User: How does an antibody grip a site that mixes oily side chains, charged groups and backbone that needs hydrogen-bond partners? The target is the BMC domain of PduT, a microcompartment shell protein from Citrobacter freundii.

Target: AVGIVETWSVAACICAADRAVKASNVTLVRVHMAFGIGGKCYMVVAGDVSDVNNAVTVASESAGEKGLLVYRSVIPRPHESMWRQMV

Starting antibody Fv: VH: EVQLVQSGAEVKKPGESLKISCKGSGYSVTNSNIGWVRQMPGKGLEWMGLISLGGSPKEYSPSFQGQVTISADKSITTAYLQWSSLKASDTAMYYCARSNPLGVNAFDSWGQGTLVTVSS VL: DIVMTQTPLSSPVTLGQPASISCRSSQSREDNIFVSGPSWLQQRPGQPPRLLIYEASNRASGVPDRFSGSGAGTDFTLKISRVEAEDVGVYYCMQKGPTSYTFGGGTKVEIK

Folding the sequences together gives this model.
């Protein structure tokens, strides 16, 4: 499974990713920062469906506390092309 | 019940300024993202940009960066779309929509639309 | 950014018959991360858009069960099992991308 959390700021994204990895048995696959300091950011985690669901919940709540959550998604069985691009 | 009520129709001339509003009710400001969507006459939907009511950051679609200003007043749960100098090509219907990314994580509430007509 | 291609552009349908609308997203490494669950919107004549489906297959509140969404990867489908007169309108897919949201071009459903 793959989980995605997008935030309005890099700081919120890094904090959310740290909280998610500490709370769940997931692998942090990516943190993607938009142009420059203070741009939007997204994080990607991978693992078992239940672990990814928990990680996305923790990350989303972390970002949402200050209104900095943009988007979230969990893909239980990612499409084959997505896995190739992540490897 | 979540509601988004937009300001009324506008008839303007090229070069005039305009600010239209989207007032919300029935939801928390903290986790509300408000999007703006343009629909030119007889055409499809175009994404313009997004603003966080709770956190105040915003983002524009590349096609609209520098063309409009998106803003908000969270004390009255209102988002705004603003032009400093209207063009005839700005004639369109403008919609606002709300998403709660902790909830449904989609734009499940839409305003009724504001028709903007720009002609000489 | 993501490009969403809808087909058909127009779908004339006899009352009570099914309709099927397709939406395909463009691909890039970053696009694949986000192309997991588009929304489907209905716009009846003279009305604002209305959310029907979110995250590819979840019906929004108050949406009849004759509407269903399916698909994965880059290919997604909205089906209406039995078209009713009130289903006339334009249907849009909407997808979150890395920088913005993107709409498909729309599919007009009309009664033959």
């Amino acid at each position: 499974a793959v989980g995605i959390v997008e935030t309005w700021s890099v700081a919120a994204c890094i904090c959310a990713a740290d909280r998610a990895v500490k709370a769940s048995n997931v692998t942090l696959v990516r943190v993607h920062m938009a142009f420059g300091i203070g741009g939007k950011c997204y994080m990607v985690v991978a693992g078992d469906v239940s672990d990814v669901n928990n990680a996305v919940t923790v990350a989303s709540e972390s970002a949402g506390e200050k209104g900095l959550l943009v988007y979230r998604s969990v893909i239980p069985r990612p499409h084959e092309s997505m896995w190739r691009q992540m490897v | 019940e979540v509601q988004l009520v937009q300001s009324g129709a506008e008839v303007k001339k090229p070069g005039e300024s305009l600010k239209i509003s989207c007032k919300g009710s029935g939801y928390s400001v903290t986790n509300s993202n408000i999007g703006w969507v343009r629909q030119m006459p007889g055409k499809g939907l175009e994404w313009m940009g997004l603003i966080s009511l709770g956190g105040s950051p915003k983002e524009y679609s590349p096609s609209f960066q520098g063309q409009v200003t998106i803003s908000a007043d969270k004390s009255i749960t209102t988002a705004y779309l603003q032009w400093s100098s209207l063009k005839a090509s700005d004639t369109a219907m403008y919609y606002c929509a709300r998403s709660n990314p902790l909830g449904v994580n989609a734009f499940d509430s839409w305003g009724q639309g504001t028709l903007v007509t720009v002609s000489s | 950014d993501i490009v969403m291609t809808q087909t058909p552009l127009s779908s004339p349908v006899t009352l009570g018959q099914p309709a099927s609308i397709s939406c395909r997203s463009s691909q890039s490494r970053e696009d694949n991360i986000f192309v997991s669950g588009p929304s489907w919107l209905q716009q009846r004549p003279g009305q604002p858009p209305r959310l029907l489906i979110y995250e590819a297959s979840n019906r929004a509140s108050g949406v009849p069960d004759r509407f269903s969404g399916s698909g994965a990867g880059t290919d997604f489908t909205l089906k209406i099992s039995r078209v009713e007169a009130e289903d006339v309108g334009v249907y849009y897919c909407m997808q979150k991308g890395p920088t913005s949201y993107t709409f498909g071009g729309g599919t007009k459903v009309e009664i033959k």

Advisor: It has to cover the nonpolar surface while satisfying the polar groups it takes out of water. Every structure and binding effect here is computed rather than measured. Numbering runs sequentially along each chain. Binder residues are marked heavy-chain or light-chain, and unmarked ones belong to the target. Each trial is compared with the parent, the best design so far.

User: Heavy-chain G55, in CDR-H2, only grazes target K66 and G67. Could G55A weaken the interaction?

Advisor: Unlikely; it is predicted to strengthen it slightly, and this design becomes the parent. Alanine rests against target L68, so its methyl group may bury a little more nonpolar surface.

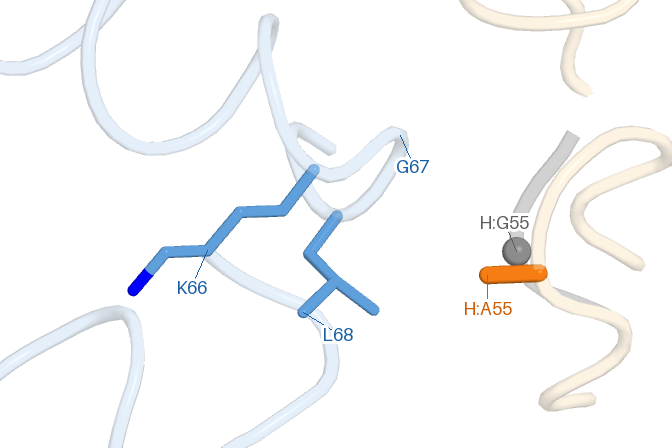
Heavy-chain G55A, with the old residue gray, the new one orange, and target K66, G67 and L68 blue. Each close-up shows one of several predicted models, with close polar atoms joined by dashes; the text counts only contacts that most of the models share.

User: Heavy-chain A55 touches L68. Light-chain K96, in CDR-L3, forms a salt bridge with E6, lies against Y71 and sits near K40. Is heavy-chain A55F with light-chain K96W neutral for binding?

Advisor: No, it is predicted to be detrimental, so the parent stays. The new rings still meet L68 and Y71, and tryptophan adds a backbone hydrogen bond, but the salt bridge disappears. Leaving E6 unpaired may be the cost, though neither replacement is isolated.

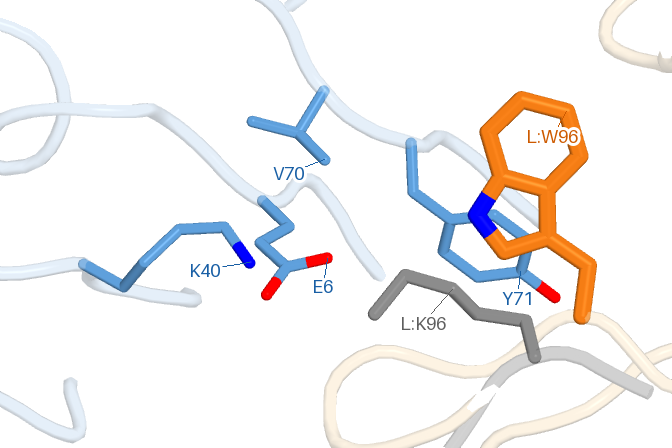
Light-chain K96W with target E6, K40, V70 and Y71.

User: Light-chain G37, in CDR-L1, brushes Y71, and light-chain P98, in CDR-L3, brushes E6. With G37L and P98K, would the binder hold more firmly?

Advisor: Yes, more firmly in the prediction, and both carry forward. Lysine lies against target Y42, leucine finds no lasting contact, and light-chain S36 loses its hydrogen bond to S73. These contacts don't establish which replacement helps.

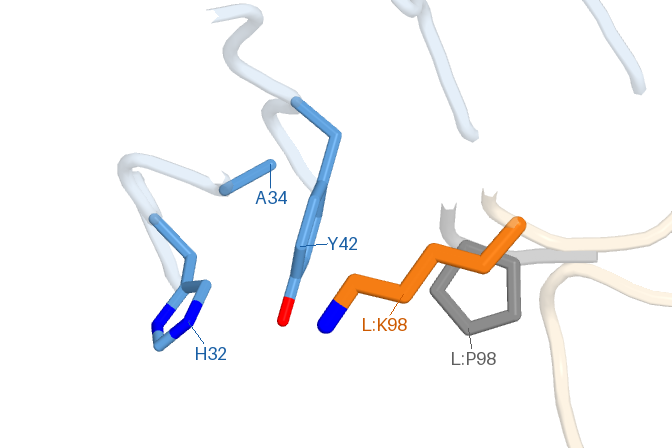
Light-chain P98K with target H32, A34 and Y42.

User: Light-chain F34, in CDR-L1, sits against target I4 and Y42. Would I regret ordering F34W?

Advisor: Probably; predicted binding gets worse, and phenylalanine stays. Tryptophan keeps Y42 but loses I4, and new hydrogen bonds from its loop to H79 don't compensate. The larger ring may fit this patch of sheet poorly.

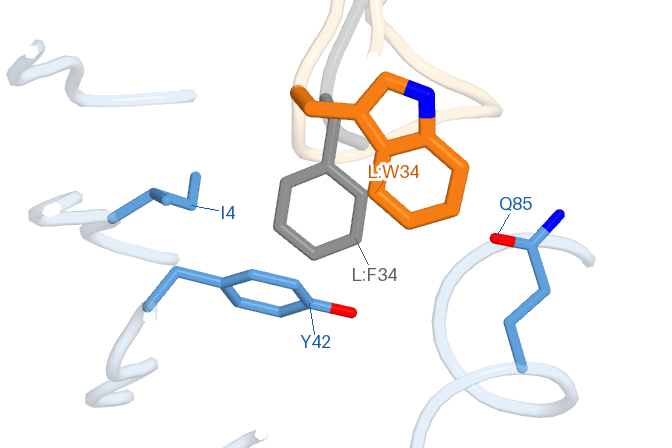
Light-chain F34W with target I4, Y42 and Q85.

User: Heavy-chain N31, in CDR-H1, grazes G64. Heavy-chain P101, in CDR-H3, contacts L69 and V70 and makes a backbone hydrogen bond to R72. How does N31S with P101G compare with the parent?

Advisor: Its predicted affinity matches closely, and neither is kept. Serine stays peripheral. Glycine gives up the proline's packing but keeps its bond to R72, although heavy-chain G103 loses its own. The ring itself seems dispensable.

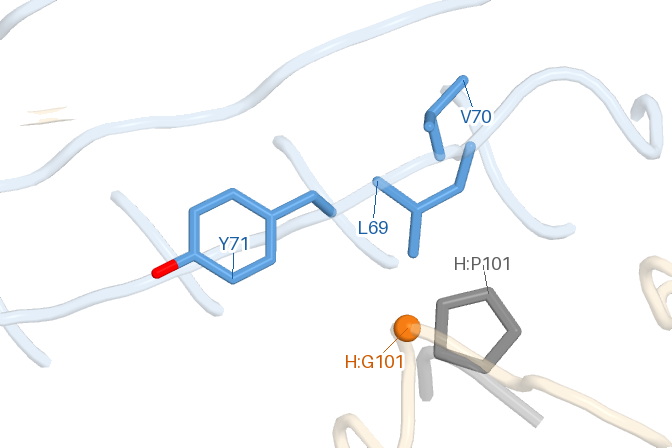
Heavy-chain P101G with target L69, V70 and Y71.

User: Light-chain R29, in CDR-L1, just reaches Q85, and light-chain K98 rests on Y42. Does R29L with K98P cost us any binding?

Advisor: Yes, predicted binding drops, so the parent stands. Leucine has no stable contact, and proline only skims E6, F35 and Y42. Either the lost lysine packing or the removal of arginine could be responsible.

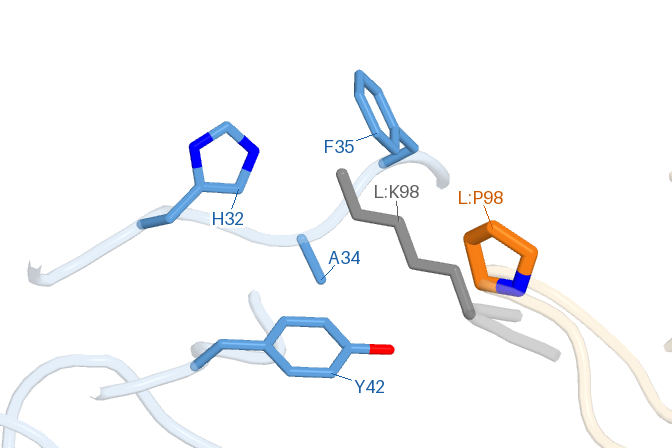
Light-chain K98P with target H32, A34, F35 and Y42.

User: Could light-chain K98P alone, replacing that lysine on Y42, weaken the interaction?

Advisor: Unlikely; a slight gain is expected, and this becomes the parent. The restored proline makes only faint contact with E6 and Y42, which doesn't explain the gain. By comparison, though, light-chain R29L likely causes the preceding loss, and light-chain G37L likely supplies the earlier improvement.

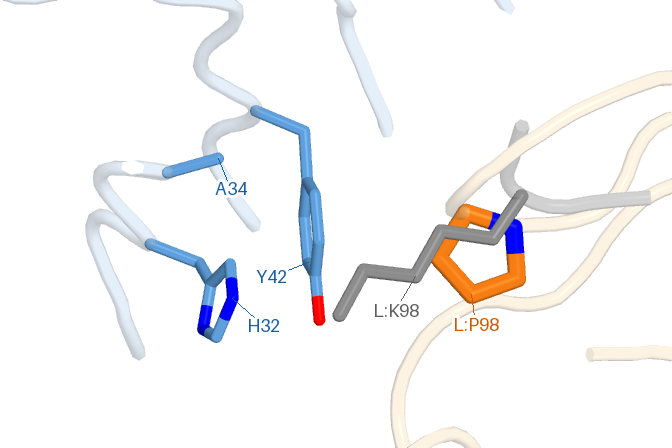
Light-chain K98P with target H32, A34 and Y42.

User: Heavy-chain L102, in CDR-H3, nestles against L69 and the helix residues S60 and G64, with a backbone hydrogen bond to R72. Is L102Y neutral?

Advisor: No, it is computed to be detrimental and is dropped. Tyrosine contacts S60, E61 and L69 but loses the R72 bond. Accommodating the longer side chain may pull the backbone away from the target strand.

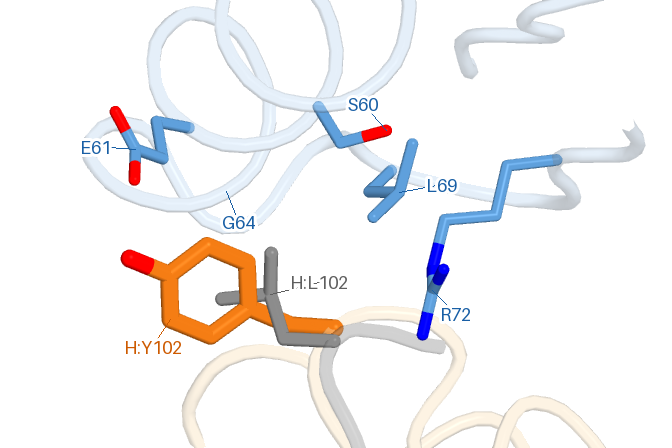
Heavy-chain L102Y with target S60, E61, G64, L69 and R72.

User: Heavy-chain P101 covers L69 and V70, while light-chain K96 pairs with E6. Would P101Q with K96Q give a firmer hold?

Advisor: No, a far weaker one is predicted, and neither carries forward. The heavy-chain glutamine bonds to the backbone of G67, L68 and L69, while the light-chain glutamine keeps Y71 without the salt bridge. The binder shifts on the target. Both the lost charge and the displacement may contribute.

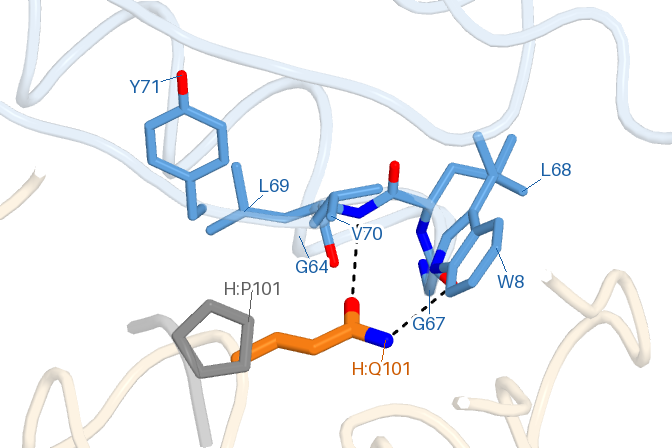
Heavy-chain P101Q with target W8, G64 and G67 through Y71.

User: Heavy-chain N31 lightly touches G64. Is N31S by itself an order I'd regret?

Advisor: Not really; predicted binding is about the same, and the parent stays. Serine grazes G64 too, suggesting that either small polar residue serves at this edge.

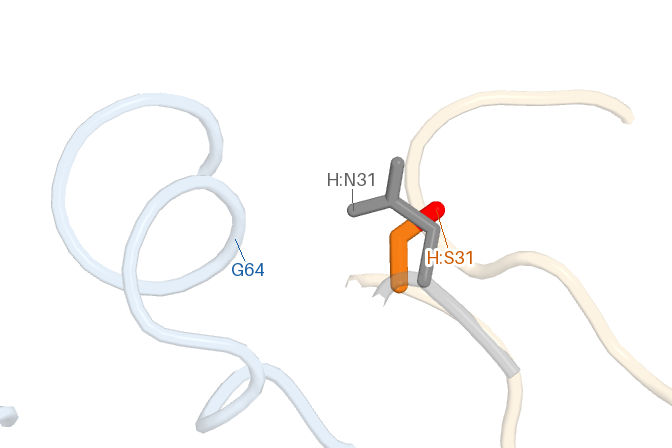
Heavy-chain N31S with target G64.

User: Heavy-chain N105, in CDR-H3, lies against Y71 and R72 and hydrogen-bonds to the R72 backbone. How does N105Y compare in affinity?

Advisor: It falls far short of the parent in the prediction and is set aside. Tyrosine still touches both residues and bonds to R72, but heavy-chain P101 and L102 lose their backbone bonds to that residue. The bulky ring probably disturbs the loop's alignment with the strand.

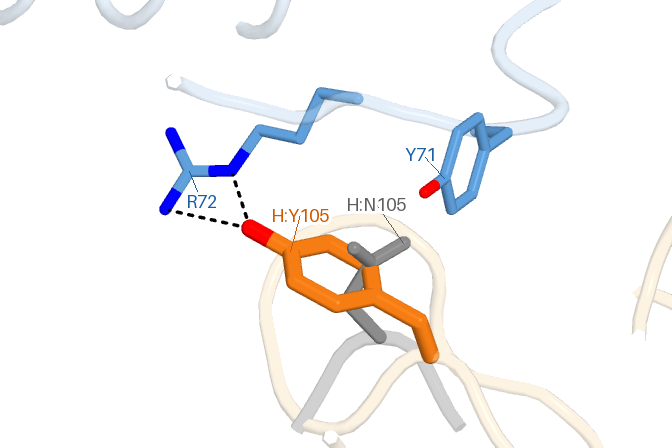
Heavy-chain N105Y with target Y71 and R72.

User: Heavy-chain P101 and L102 together cover target S60, G64, L69 and V70. Does P101Q with L102F cost anything?

Advisor: Yes, a great deal of predicted binding, so both are dropped. Glutamine turns to G64, phenylalanine meets E61 and G64, and neither covers L69. The binder moves in both trials containing this glutamine, which makes it suspect, but it is never tested alone.

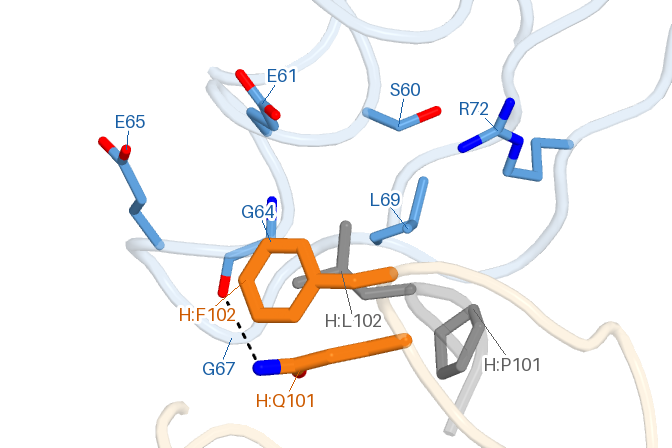
Heavy-chain P101Q and L102F with target S60, E61, G64, E65, G67, L69 and R72.

User: In the current parent, heavy-chain A55 only brushes K66, G67 and L68. Could A55G weaken the interaction?

Advisor: Unlikely; it is expected to stay similar, and alanine remains. Glycine makes no persistent contact, so the methyl group's small early benefit may depend on the surrounding design.

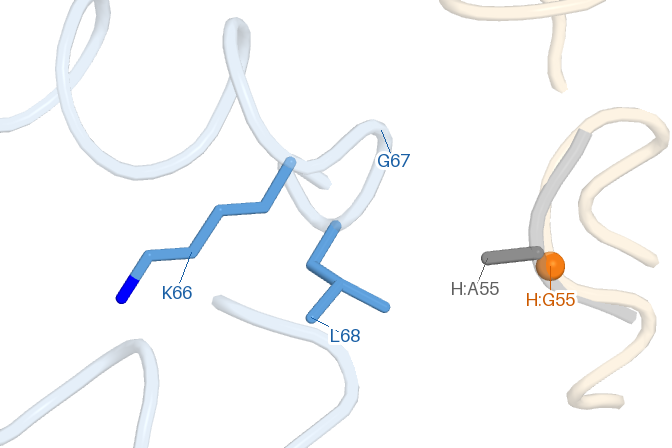
Heavy-chain A55G with target K66, G67 and L68.

User: Heavy-chain S52, in CDR-H2, touches W8 and hydrogen-bonds to the G67 backbone. Is S52V a neutral replacement?

Advisor: No, it is predicted to be severely detrimental, and serine stays. Valine contacts L68 instead, while heavy-chain N33 and L50 lose their hold on target W8. Swapping a hydroxyl for a branched, oily group likely disrupts the whole cluster around that tryptophan, despite new backbone bonds nearby.

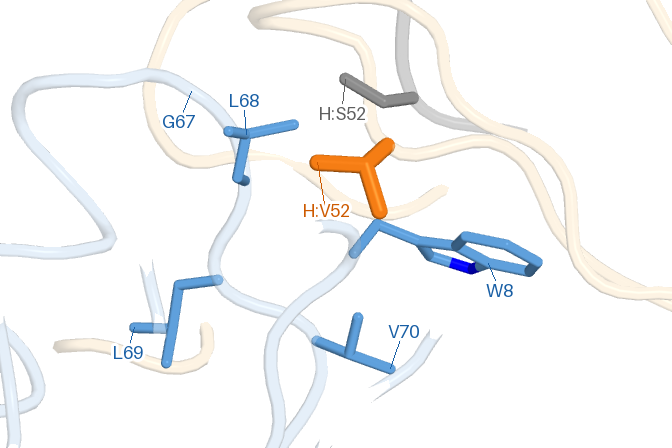
Heavy-chain S52V with target W8, G67, L68, L69 and V70.

User: Heavy-chain P57, in the same loop, also rests on W8. Would P57L hold the target more firmly?

Advisor: No, less firmly as modelled, so proline stays. Leucine still touches W8, but heavy-chain E59 no longer does. The compact, rigid proline may help position its neighbors.

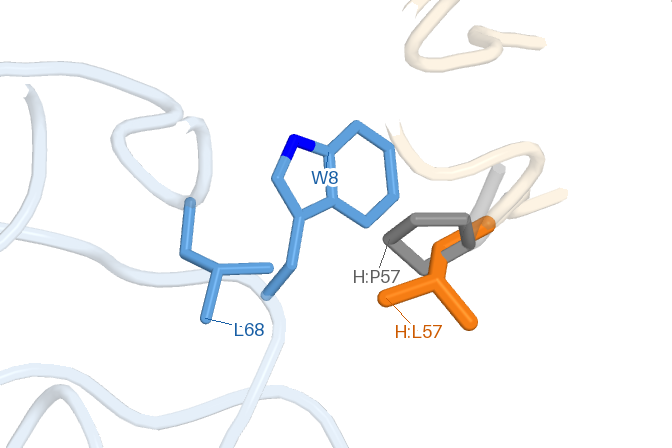
Heavy-chain P57L with target W8 and L68.

User: Heavy-chain L102 sits against S60, G64 and L69. Would I regret ordering L102E?

Advisor: Probably; computed binding worsens, and leucine remains. Glutamate keeps the backbone bond to R72 but loses the packing. A charged group probably suits this largely uncharged patch poorly. Together with the tyrosine result, this suggests the position needs both packing and backbone alignment.

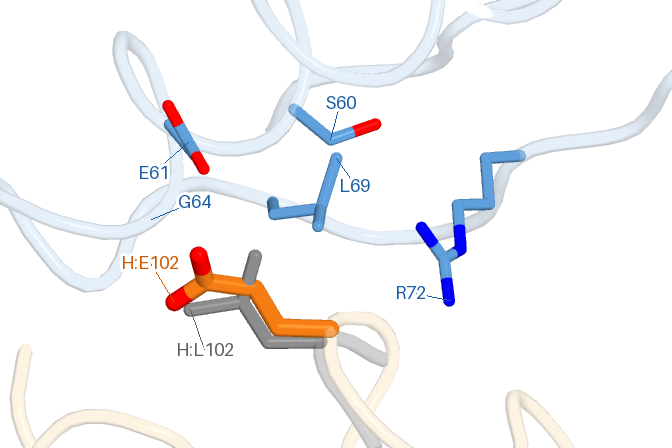
Heavy-chain L102E with target S60, E61, G64, L69 and R72.

User: Light-chain N32, in CDR-L1, skims the helix residues M82 and Q85. How does N32T compare with the parent?

Advisor: Predicted affinity is closely matched, and the parent stands. Threonine just reaches Y42 and Q85, so neither side chain appears to contribute much.

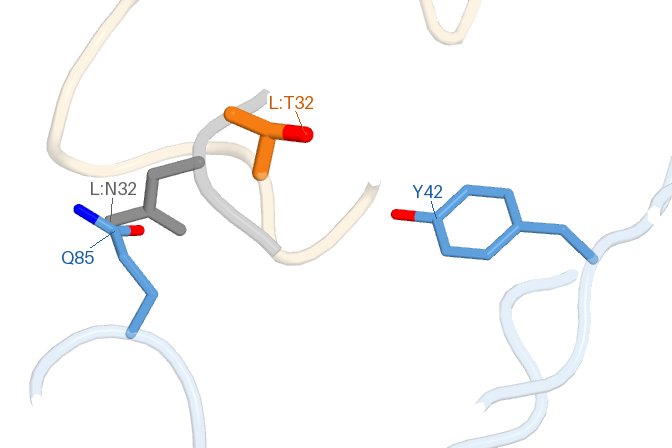
Light-chain N32T with target Y42 and Q85.

User: Heavy-chain A55 grazes K66 through L68, and light-chain P98 grazes E6 and Y42. Does A55G with P98A cost us binding?

Advisor: Yes, a loss is predicted, and neither is kept. Both new residues stay marginal, but heavy-chain L102 loses its R72 bond and heavy-chain N33 its packing on W8. Since heavy-chain A55G alone is neutral, light-chain P98A or the combination is the likely cause, perhaps through added loop flexibility.

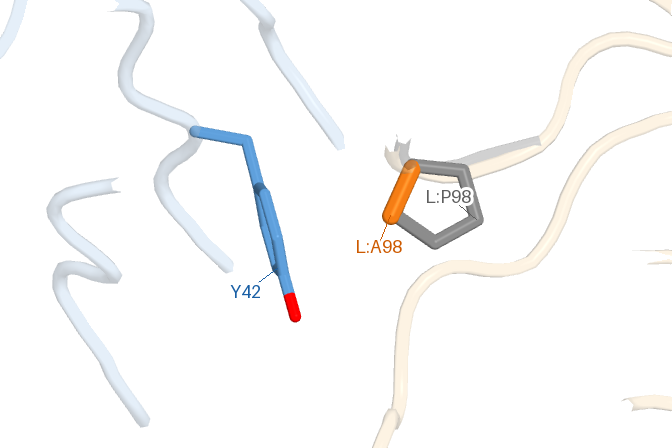
Light-chain P98A with target Y42.

User: Which design comes out best overall?

Advisor: The one carrying heavy-chain G55A and light-chain G37L. It is predicted to bind far better than the start, with moderate confidence in the modelled interface. In this model, light-chain L37 does reach the target, touching I75 and making a backbone hydrogen bond to Y71. Nearby, light-chain V35 contacts I4, I75 and M82, so the leucine may help by reseating CDR-L1.

Its sequence: VH: EVQLVQSGAEVKKPGESLKISCKGSGYSVTNSNIGWVRQMPGKGLEWMGLISLGASPKEYSPSFQGQVTISADKSITTAYLQWSSLKASDTAMYYCARSNPLGVNAFDSWGQGTLVTVSS VL: DIVMTQTPLSSPVTLGQPASISCRSSQSREDNIFVSLPSWLQQRPGQPPRLLIYEASNRASGVPDRFSGSGAGTDFTLKISRVEAEDVGVYYCMQKGPTSYTFGGGTKVEIK

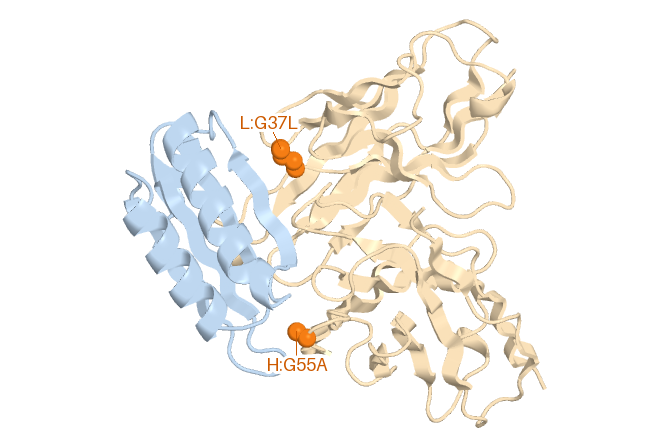
The final complex, with the target pale blue, the binder pale orange and side chains that differ from the start as orange spheres.

User: What does this target want from a binder?

Advisor: The predictions favor a CDR-H3 whose backbone bonds to target R72, with proline or glycine at heavy-chain 101, a medium nonpolar leucine at 102 and a compact polar asparagine at 105. Around target W8, they favor small, hydrogen-bonding heavy-chain S52 and rigid heavy-chain P57, alongside heavy-chain N33 and L50.

On the target's sheet, they favor nonpolar light-chain F34 and L37, with positive light-chain K96 facing E6, although that lysine is only replaced in pairs. Light-chain R29 and P98 seem worth keeping despite their faint contacts, while heavy-chain 31 and 55 and light-chain 32 tolerate small swaps.

They disfavor enlarging side chains that already fit, putting a negative charge at heavy-chain 102, and trading a well-placed polar contact for extra bulk.